# Tuning a minibinder against 5-hydroxyisourate hydrolase

The target, 5-hydroxyisourate hydrolase: MLFKMFGSQMISLLLLIPLTTWSASVPMVSISSHVLDTTIGKPAEGVMIVSHLLEGKIWKEIGTTFTGKDGRVKSVSPQFLLRNGTYKLFFDVESYFNKTGVESFYPYVEVVFKVNEPVHYHIPLTVTPYSYSTYRGS

The starting binder, 84 residues in three helices: SKEAEEKFADAAQQFLDLAKKAVDEGGLSEAEIKEMIRLLKKVMYYAKKYPNDYEIRSMFAQFKRLAAGFKAEFLKKMAEAANQ

Structure prediction before any mutation:
């Protein structure tokens, strides 16, 4: 009981210390996505996106998110420290189409891209059961 | 340097992983709290030593924002537990 109370106070203090340091606003890496179902011309809600960072030859999973009603995810890895590197987004398009009984040619779609500056990266996906496209958005 | 950037990222991410665990489980062991202290010292050391390294500056800004988020979640959980 008493140790847990001291432990909680210590954790709160440790999480506060970084916040007390002054710094100017600096650019940060961020990664967002947007999924559009071009079969129906509407945002694709509830698409699972699993994000990865390449470490050596191994893809480290860094986040799992789902697109909202607007088909968007503001951050594909909201609790991971993003940095320069090679990233991969995995899109579970099959489960999305299955919800309405639509057979997808794709079991999933993966998009691999480089991050080499501390700026925002928007990775949109347009998808039908038999086609997709992606590009670097803004 | 690349080595310093990797060491910063590793220490910062391990600290944040422990912060997430504290939120999820409502606390940490004594050993885990000691590890958080060690990791924080390492993060602060690199942030101070390399003030002009843009990657470290960018990661440190992210680190502060993530730590703030975990602090808010942790306090909310502690307040909810105290309301029992």
């Amino acid at each position: 009981m008493l140790f847990k109370m001291f432990g909680s106070q210590m954790i709160s203090l440790l999480l506060l210390i970084p916040l007390t340091t002054w710094s100017a606003s600096v650019p940060m890496v961020s990664i967002s996505s947007h999924v559009l179902d071009t079969t129906i011309g509407k945002p694709a809600e509830g698409v699972m996106i699993v994000s990865h960072l390449l470490e050596g030859k191994i893809w480290k999973e860094i986040g799992t998110t789902f697109t909202g009603k607007d088909g968007r995810v503001k951050s594909v890895s909201p609790q991971f420290l993003l940095r320069n590197g090679t990233y991969k987004l995995f899109f579970d398009v099959e489960s999305y189409f299955n919800k309405t009984g639509v057979e997808s040619f794709y079991p999933y779609v993966e998009v691999v891209f480089k991050v080499n500056e501390p700026v925002h990266y928007h990775i949109p996906l347009t998808v039908t059961p038999y086609s997709y496209s992606t590009y670097r958005g803004s | 340097s690349k080595e310093a950037e990797e060491k910063f990222a590793d220490a910062a991410q391990q600290f944040l992983d422990l912060a997430k665990k504290a939120v999820d489980e409502g606390g940490l062991s004594e050993a885990e709290i000691k590890e958080m202290i060690r990791l924080l010292k390492k993060v602060m050391y690199y942030a101070k030593k390399y003030p002009n390294d843009y990657e470290i500056r960018s990661m440190f800004a992210q680190f502060k924002r993530l730590a703030a988020g975990f602090k808010a979640e942790f306090l909310k959980k502690m307040a909810e537990a105290a309301n029992q």

The site spans the target's hydrophobic N-terminal helix, the loop leading to Val29, the stretch from Pro78 to Asn84, and the patch from Val115 to Pro118. All structures and binding changes here are computed, not measured. Each step makes replacements in the binder and is compared with the parent, the best design so far.

## Step 1

With Phe15Trp, would the binder hold the target more firmly?

Prediction: No, about as firmly. The larger ring keeps target Leu14 and trades Leu15 for Ile17, apparently an even exchange of hydrophobic contacts. Phe15 stays.

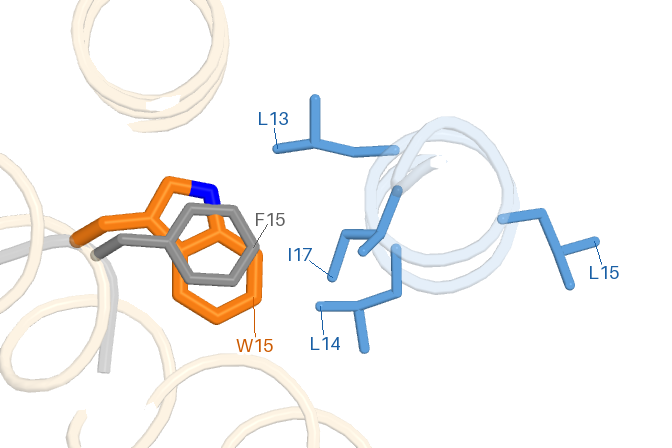
Phe15Trp near target Leu14, Leu15 and Ile17, with the old side chain gray, the new one orange and target residues blue. In every panel, a dashed line is a polar contact in that particular model; the description keeps to bonds found in a majority of the models.

## Step 2

Does Ala12Val + Gln62Phe + Lys64Arg hold on as well as the parent?

Prediction: No, far less well. The variant has no reliable placement on the target. In the parent, Gln62 hydrogen-bonds to the backbone of target Leu82, which phenylalanine's side chain cannot do, though any of the replacements could contribute.

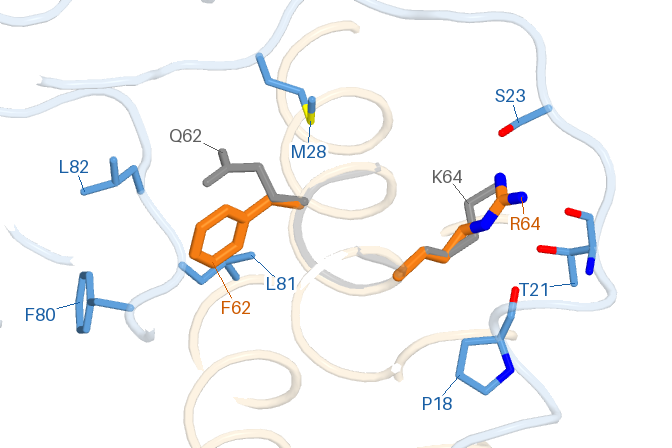
Gln62Phe and Lys64Arg, laid onto the parent's pose, near target Pro18, Thr21, Met28 and Leu82.

## Step 3

Should Ala12Val + Gln62Val + Leu66Thr strengthen or weaken binding?

Prediction: Weaken it greatly. Again, no convincing complex forms. Valine lacks Gln62's amide, and threonine offers less nonpolar surface where Leu66 meets target Gln79 and Leu81. Their effects cannot be separated from Ala12Val's.

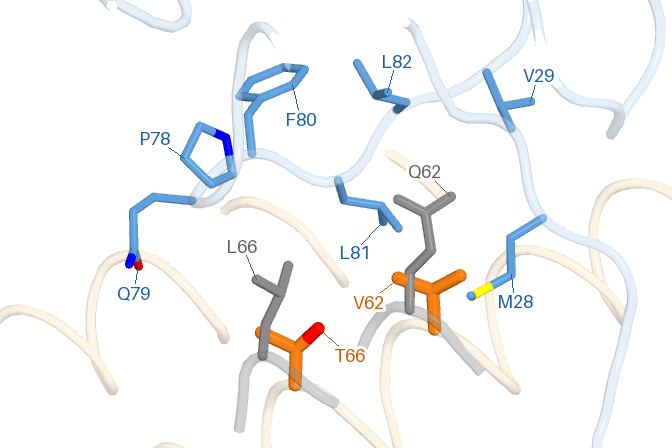
Gln62Val and Leu66Thr near target Met28, Gln79, Leu81 and Leu82.

## Step 4

Suppose we introduce Ser58Arg. What happens to binding?

Prediction: It probably weakens. Ser58 hydrogen-bonds to the backbone of target Pro27, while the variant's position is uncertain. Arginine may be too long for so close an approach.

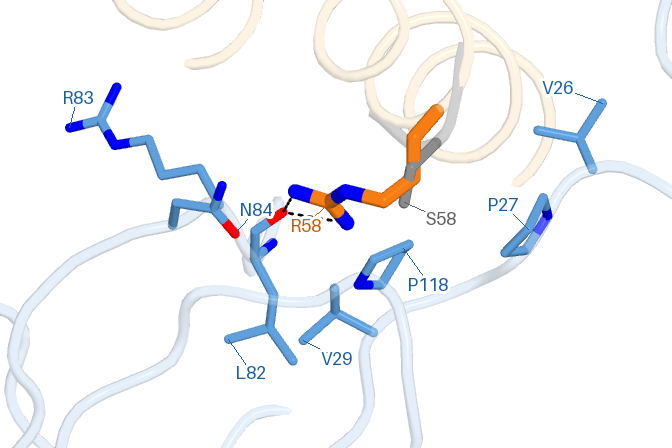
Ser58Arg near target Pro27, Val29 and Arg83.

## Step 5

Will Glu55Phe + Met59Leu + Lys64Arg engage the target more strongly?

Prediction: Yes, more strongly. Binder Glu55 gives up hydrogen bonds to target Asn84, but phenylalanine nestles among Val29, Arg83, Asn84, Asn116, Glu117 and Pro118. Leu59 keeps methionine's partners, target Leu81 and Arg83. Arg64 rests against target Thr20, losing lysine's hydrogen bonds to Thr21 and Ser23.

The ring's broad packing is a plausible cause, but the binder also shifts and this step isolates nothing. All three replacements carry forward.

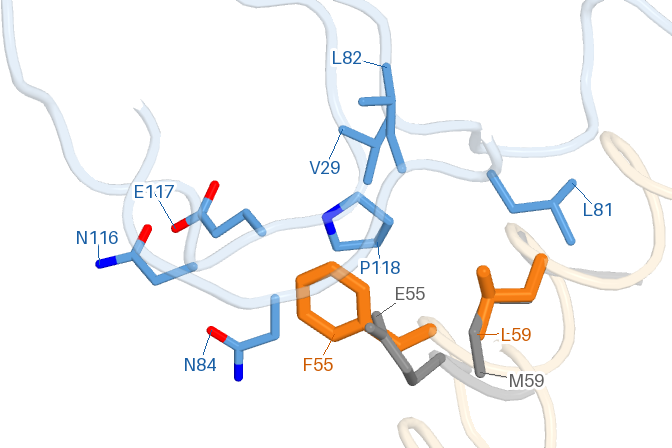
Glu55Phe and Met59Leu near target Val29, Leu81, Asn84 and Pro118.

## Step 6

With Glu6Asp, would the binder hold on more firmly?

Prediction: Yes, more firmly. Glu6 only grazes target Arg83, whereas aspartate forms a salt bridge with it, and binder Asp10 joins in. The shorter side chain seems to place its charge better. Asp6 joins the parent.

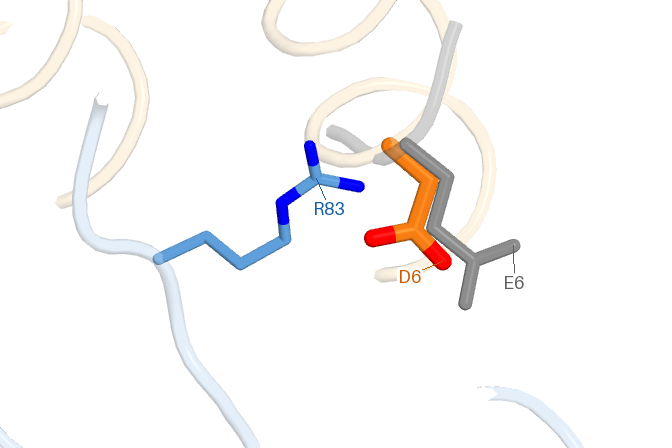
Glu6Asp beside target Arg83.

## Step 7

Does Ala31Glu hold on as well as the parent?

Prediction: Yes, just as well. Neither side chain makes lasting contact with the target, so the added charge seems to have no partner. Ala31 stays.

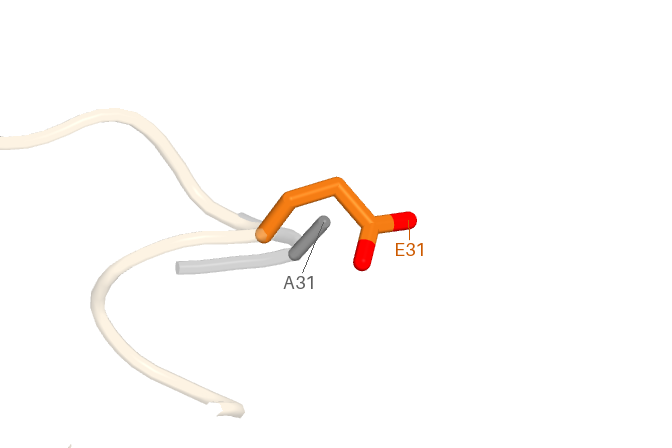
Ala31Glu, with no target residue close enough to draw.

## Step 8

Should Ile37Met strengthen or weaken binding?

Prediction: Neither; it stays about the same. Both side chains lie against target Leu13, which apparently accepts either hydrophobic shape. Ile37 stays.

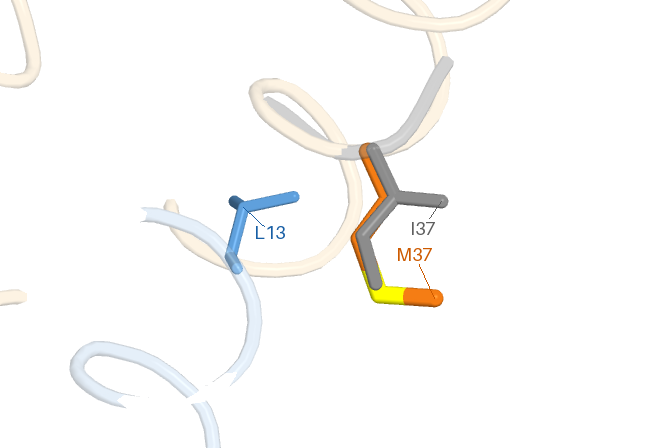
Ile37Met beside target Leu13.

## Step 9

Suppose we introduce Tyr54Lys. What happens to binding?

Prediction: It likely improves. Tyrosine merely brushes target Pro118. Lysine lays its hydrocarbon stem against that proline and forms a salt bridge with target Glu117, seemingly suiting both the nonpolar ring and the acid. Lys54 carries forward.

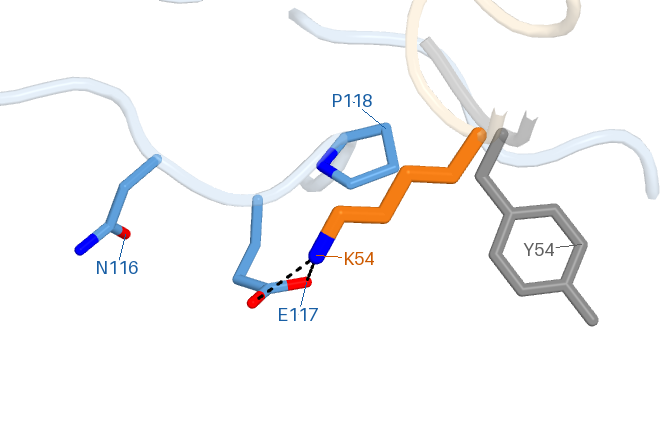
Tyr54Lys beside target Glu117 and Pro118.

## Step 10

Will Asp10Ser + Ala12Phe + Leu66Met engage the target more strongly?

Prediction: No, far less strongly. Phe12 and Met66 both gain packing with target Leu81, but Ser10 gives up the salt bridge to target Arg83. That loss may outweigh both the packing and the relief of removing an acid near the target's own Glu55, though no replacement is tested alone.

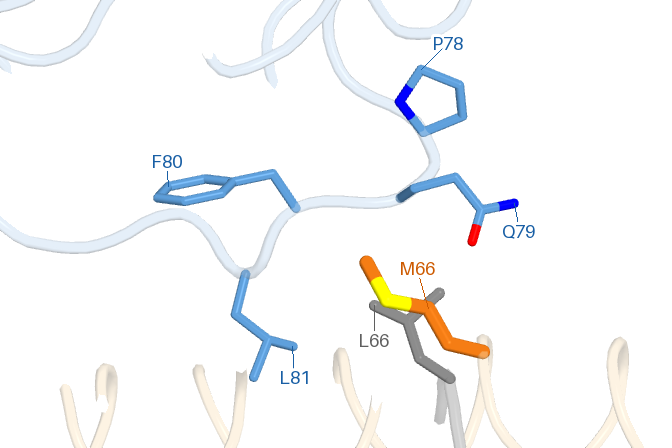
Leu66Met near target Gln79 and Leu81.

## Step 11

With Asp10Asn + Gly26Asp + Phe55Arg, would the binder hold on more firmly?

Prediction: No, much less firmly. Arg55 bonds to target Asn84, Asn116 and Glu117, but loses the ring's packing with Val29, Arg83 and Pro118. Neutral Asn10 cannot form a salt bridge with target Arg83, and binder Asp6 loses its bridge too. These losses together may outweigh the new bonds and Asp26's contact with target Phe3.

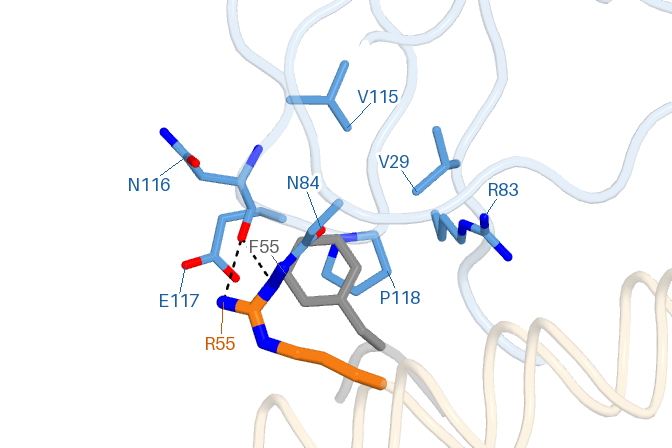
Phe55Arg near target Val29, Asn84, Asn116 and Glu117.

## Step 12

Does Gln62Ile hold on as well as the parent?

Prediction: No, far less well. Isoleucine still touches target Met28 and Leu81, but both the packing and the backbone hydrogen bond with Leu82 disappear. The binder shifts, and its Asp6 parts from target Arg83. This lone replacement suggests that glutamine's amide helps anchor the complex.

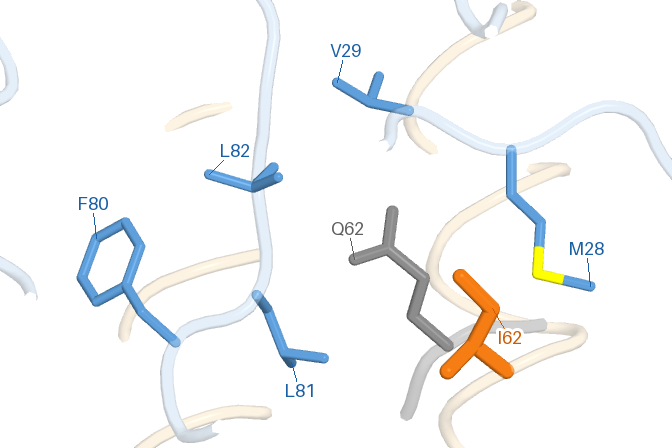
Gln62Ile near target Met28, Leu81 and Leu82.

## Step 13

Should Ala9Trp + Gln62Asn + Ala68Asn strengthen or weaken binding?

Prediction: Weaken it. Trp9 adds contacts with target Phe80 and Leu81, while Asn68 only skims Leu19 and Thr20. Asn62 keeps an amide but, one carbon shorter, misses target Leu82. That fits a need for glutamine's reach, although the other replacements may matter.

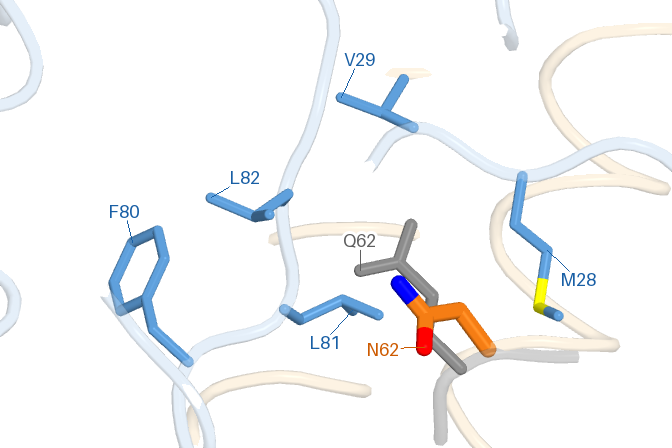
Gln62Asn near target Met28, Leu81 and Leu82.

## Step 14

Suppose we introduce Glu30Pro. What happens to binding?

Prediction: Probably little changes. Proline settles against target Phe6, which glutamate hardly reaches, but this peripheral contact appears to add little. Glu30 stays.

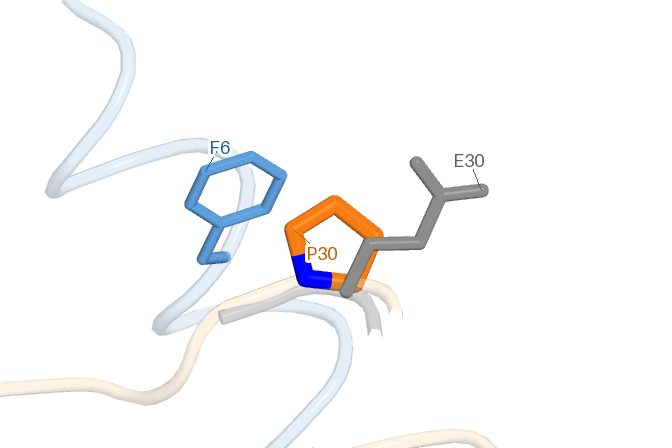
Glu30Pro beside target Phe6.

## Step 15

Will Phe55Glu engage the target more strongly?

Prediction: No, far less strongly. Restoring glutamate recovers a hydrogen bond to the backbone of target Asn84 but loses Val29, Asn116, Glu117 and Pro118. This reversal isolates position 55 and suggests that the ring's packing is worth much more than that bond.

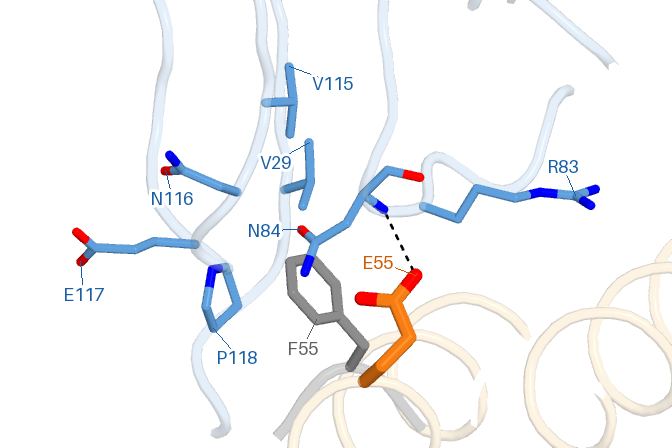
Phe55Glu near target Val29, Asn84, Glu117 and Pro118.

## Step 16

With Ala12Met + Glu25Tyr + Met36Ile, would the binder hold on more firmly?

Prediction: No, less firmly. Met12 scarcely meets target Leu81, and Tyr25 finds no steady partner. Met36 lies against target Met10 and Leu13, whereas the shorter, branched isoleucine only grazes Met10. Binder Asp6 also loses its salt bridge. Either loss could contribute, and no single replacement can be blamed.

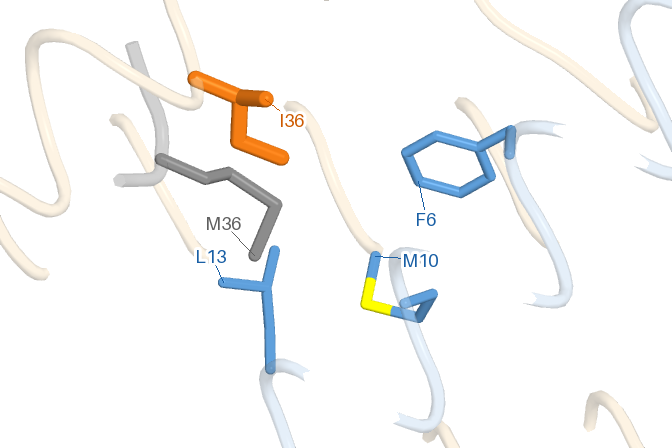
Met36Ile near target Phe6, Met10 and Leu13.

## Step 17

Does Ala19Ile + Ala22Ile + Leu28Ala hold on as well as the parent?

Prediction: Yes, just as well. Ile19 gains target Leu14, Ile22 keeps contact with Met10, and Ala28 lets go of Met10. Hydrophobic gains and losses may cancel. The parent is unchanged.

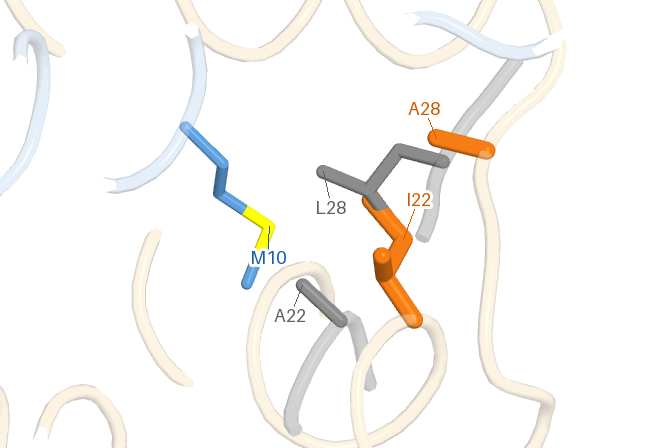
Leu28Ala and Ala22Ile beside target Met10.

## Step 18

Should Phe55Trp strengthen or weaken binding?

Prediction: Neither; it stays about the same. Tryptophan keeps all of phenylalanine's partners and adds target Val115. The patch seems to accept either ring without rewarding extra size. Phe55 stays.

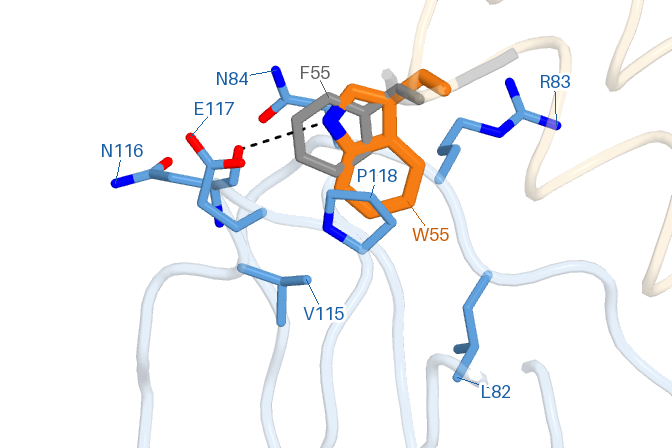
Phe55Trp near target Arg83, Val115, Glu117 and Pro118.

## What this target wants

The best design comes from step 9 and carries Glu6Asp + Tyr54Lys + Glu55Phe + Met59Leu + Lys64Arg. It has a confidently modelled interface and is predicted to bind far better than the starting binder.

Its sequence: SKEAEDKFADAAQQFLDLAKKAVDEGGLSEAEIKEMIRLLKKVMYYAKKYPNDKFIRSLFAQFRRLAAGFKAEFLKKMAEAANQ

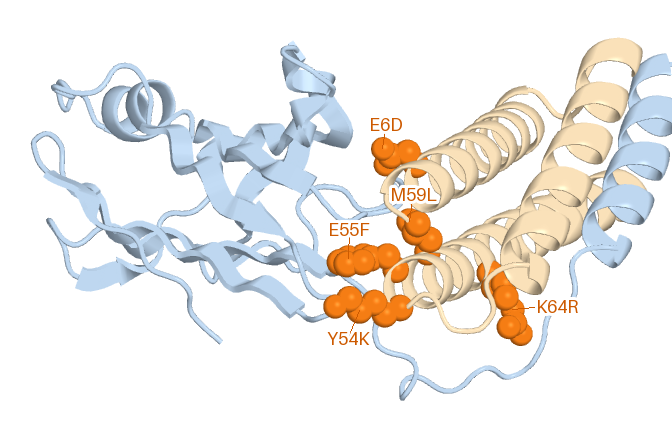
The final complex, with the target pale blue, the binder pale orange and side chains that differ from the start as orange spheres.

The predictions favor an aromatic ring at binder position 55, packed among target Val29, Arg83, Asn84 and Pro118, and glutamine at 62, reaching the backbone of target Leu82. They also favor complementary charges: Asp6, and probably Asp10, facing target Arg83, and Lys54 facing target Glu117.

Along the target's N-terminal helix, the modelled interface rests on hydrophobic binder residues such as Phe15, Met36, Ile37 and Phe74. Similar side chains at 15 and 37 are tolerated but bring no predicted gain.

The predictions argue against glutamate at binder position 55, isoleucine at 62 and arginine at 58. Less certainly, since these changes come only in combinations, they discourage arginine at 55, other substitutes for Gln62, neutralizing Asp10 and shortening Met36.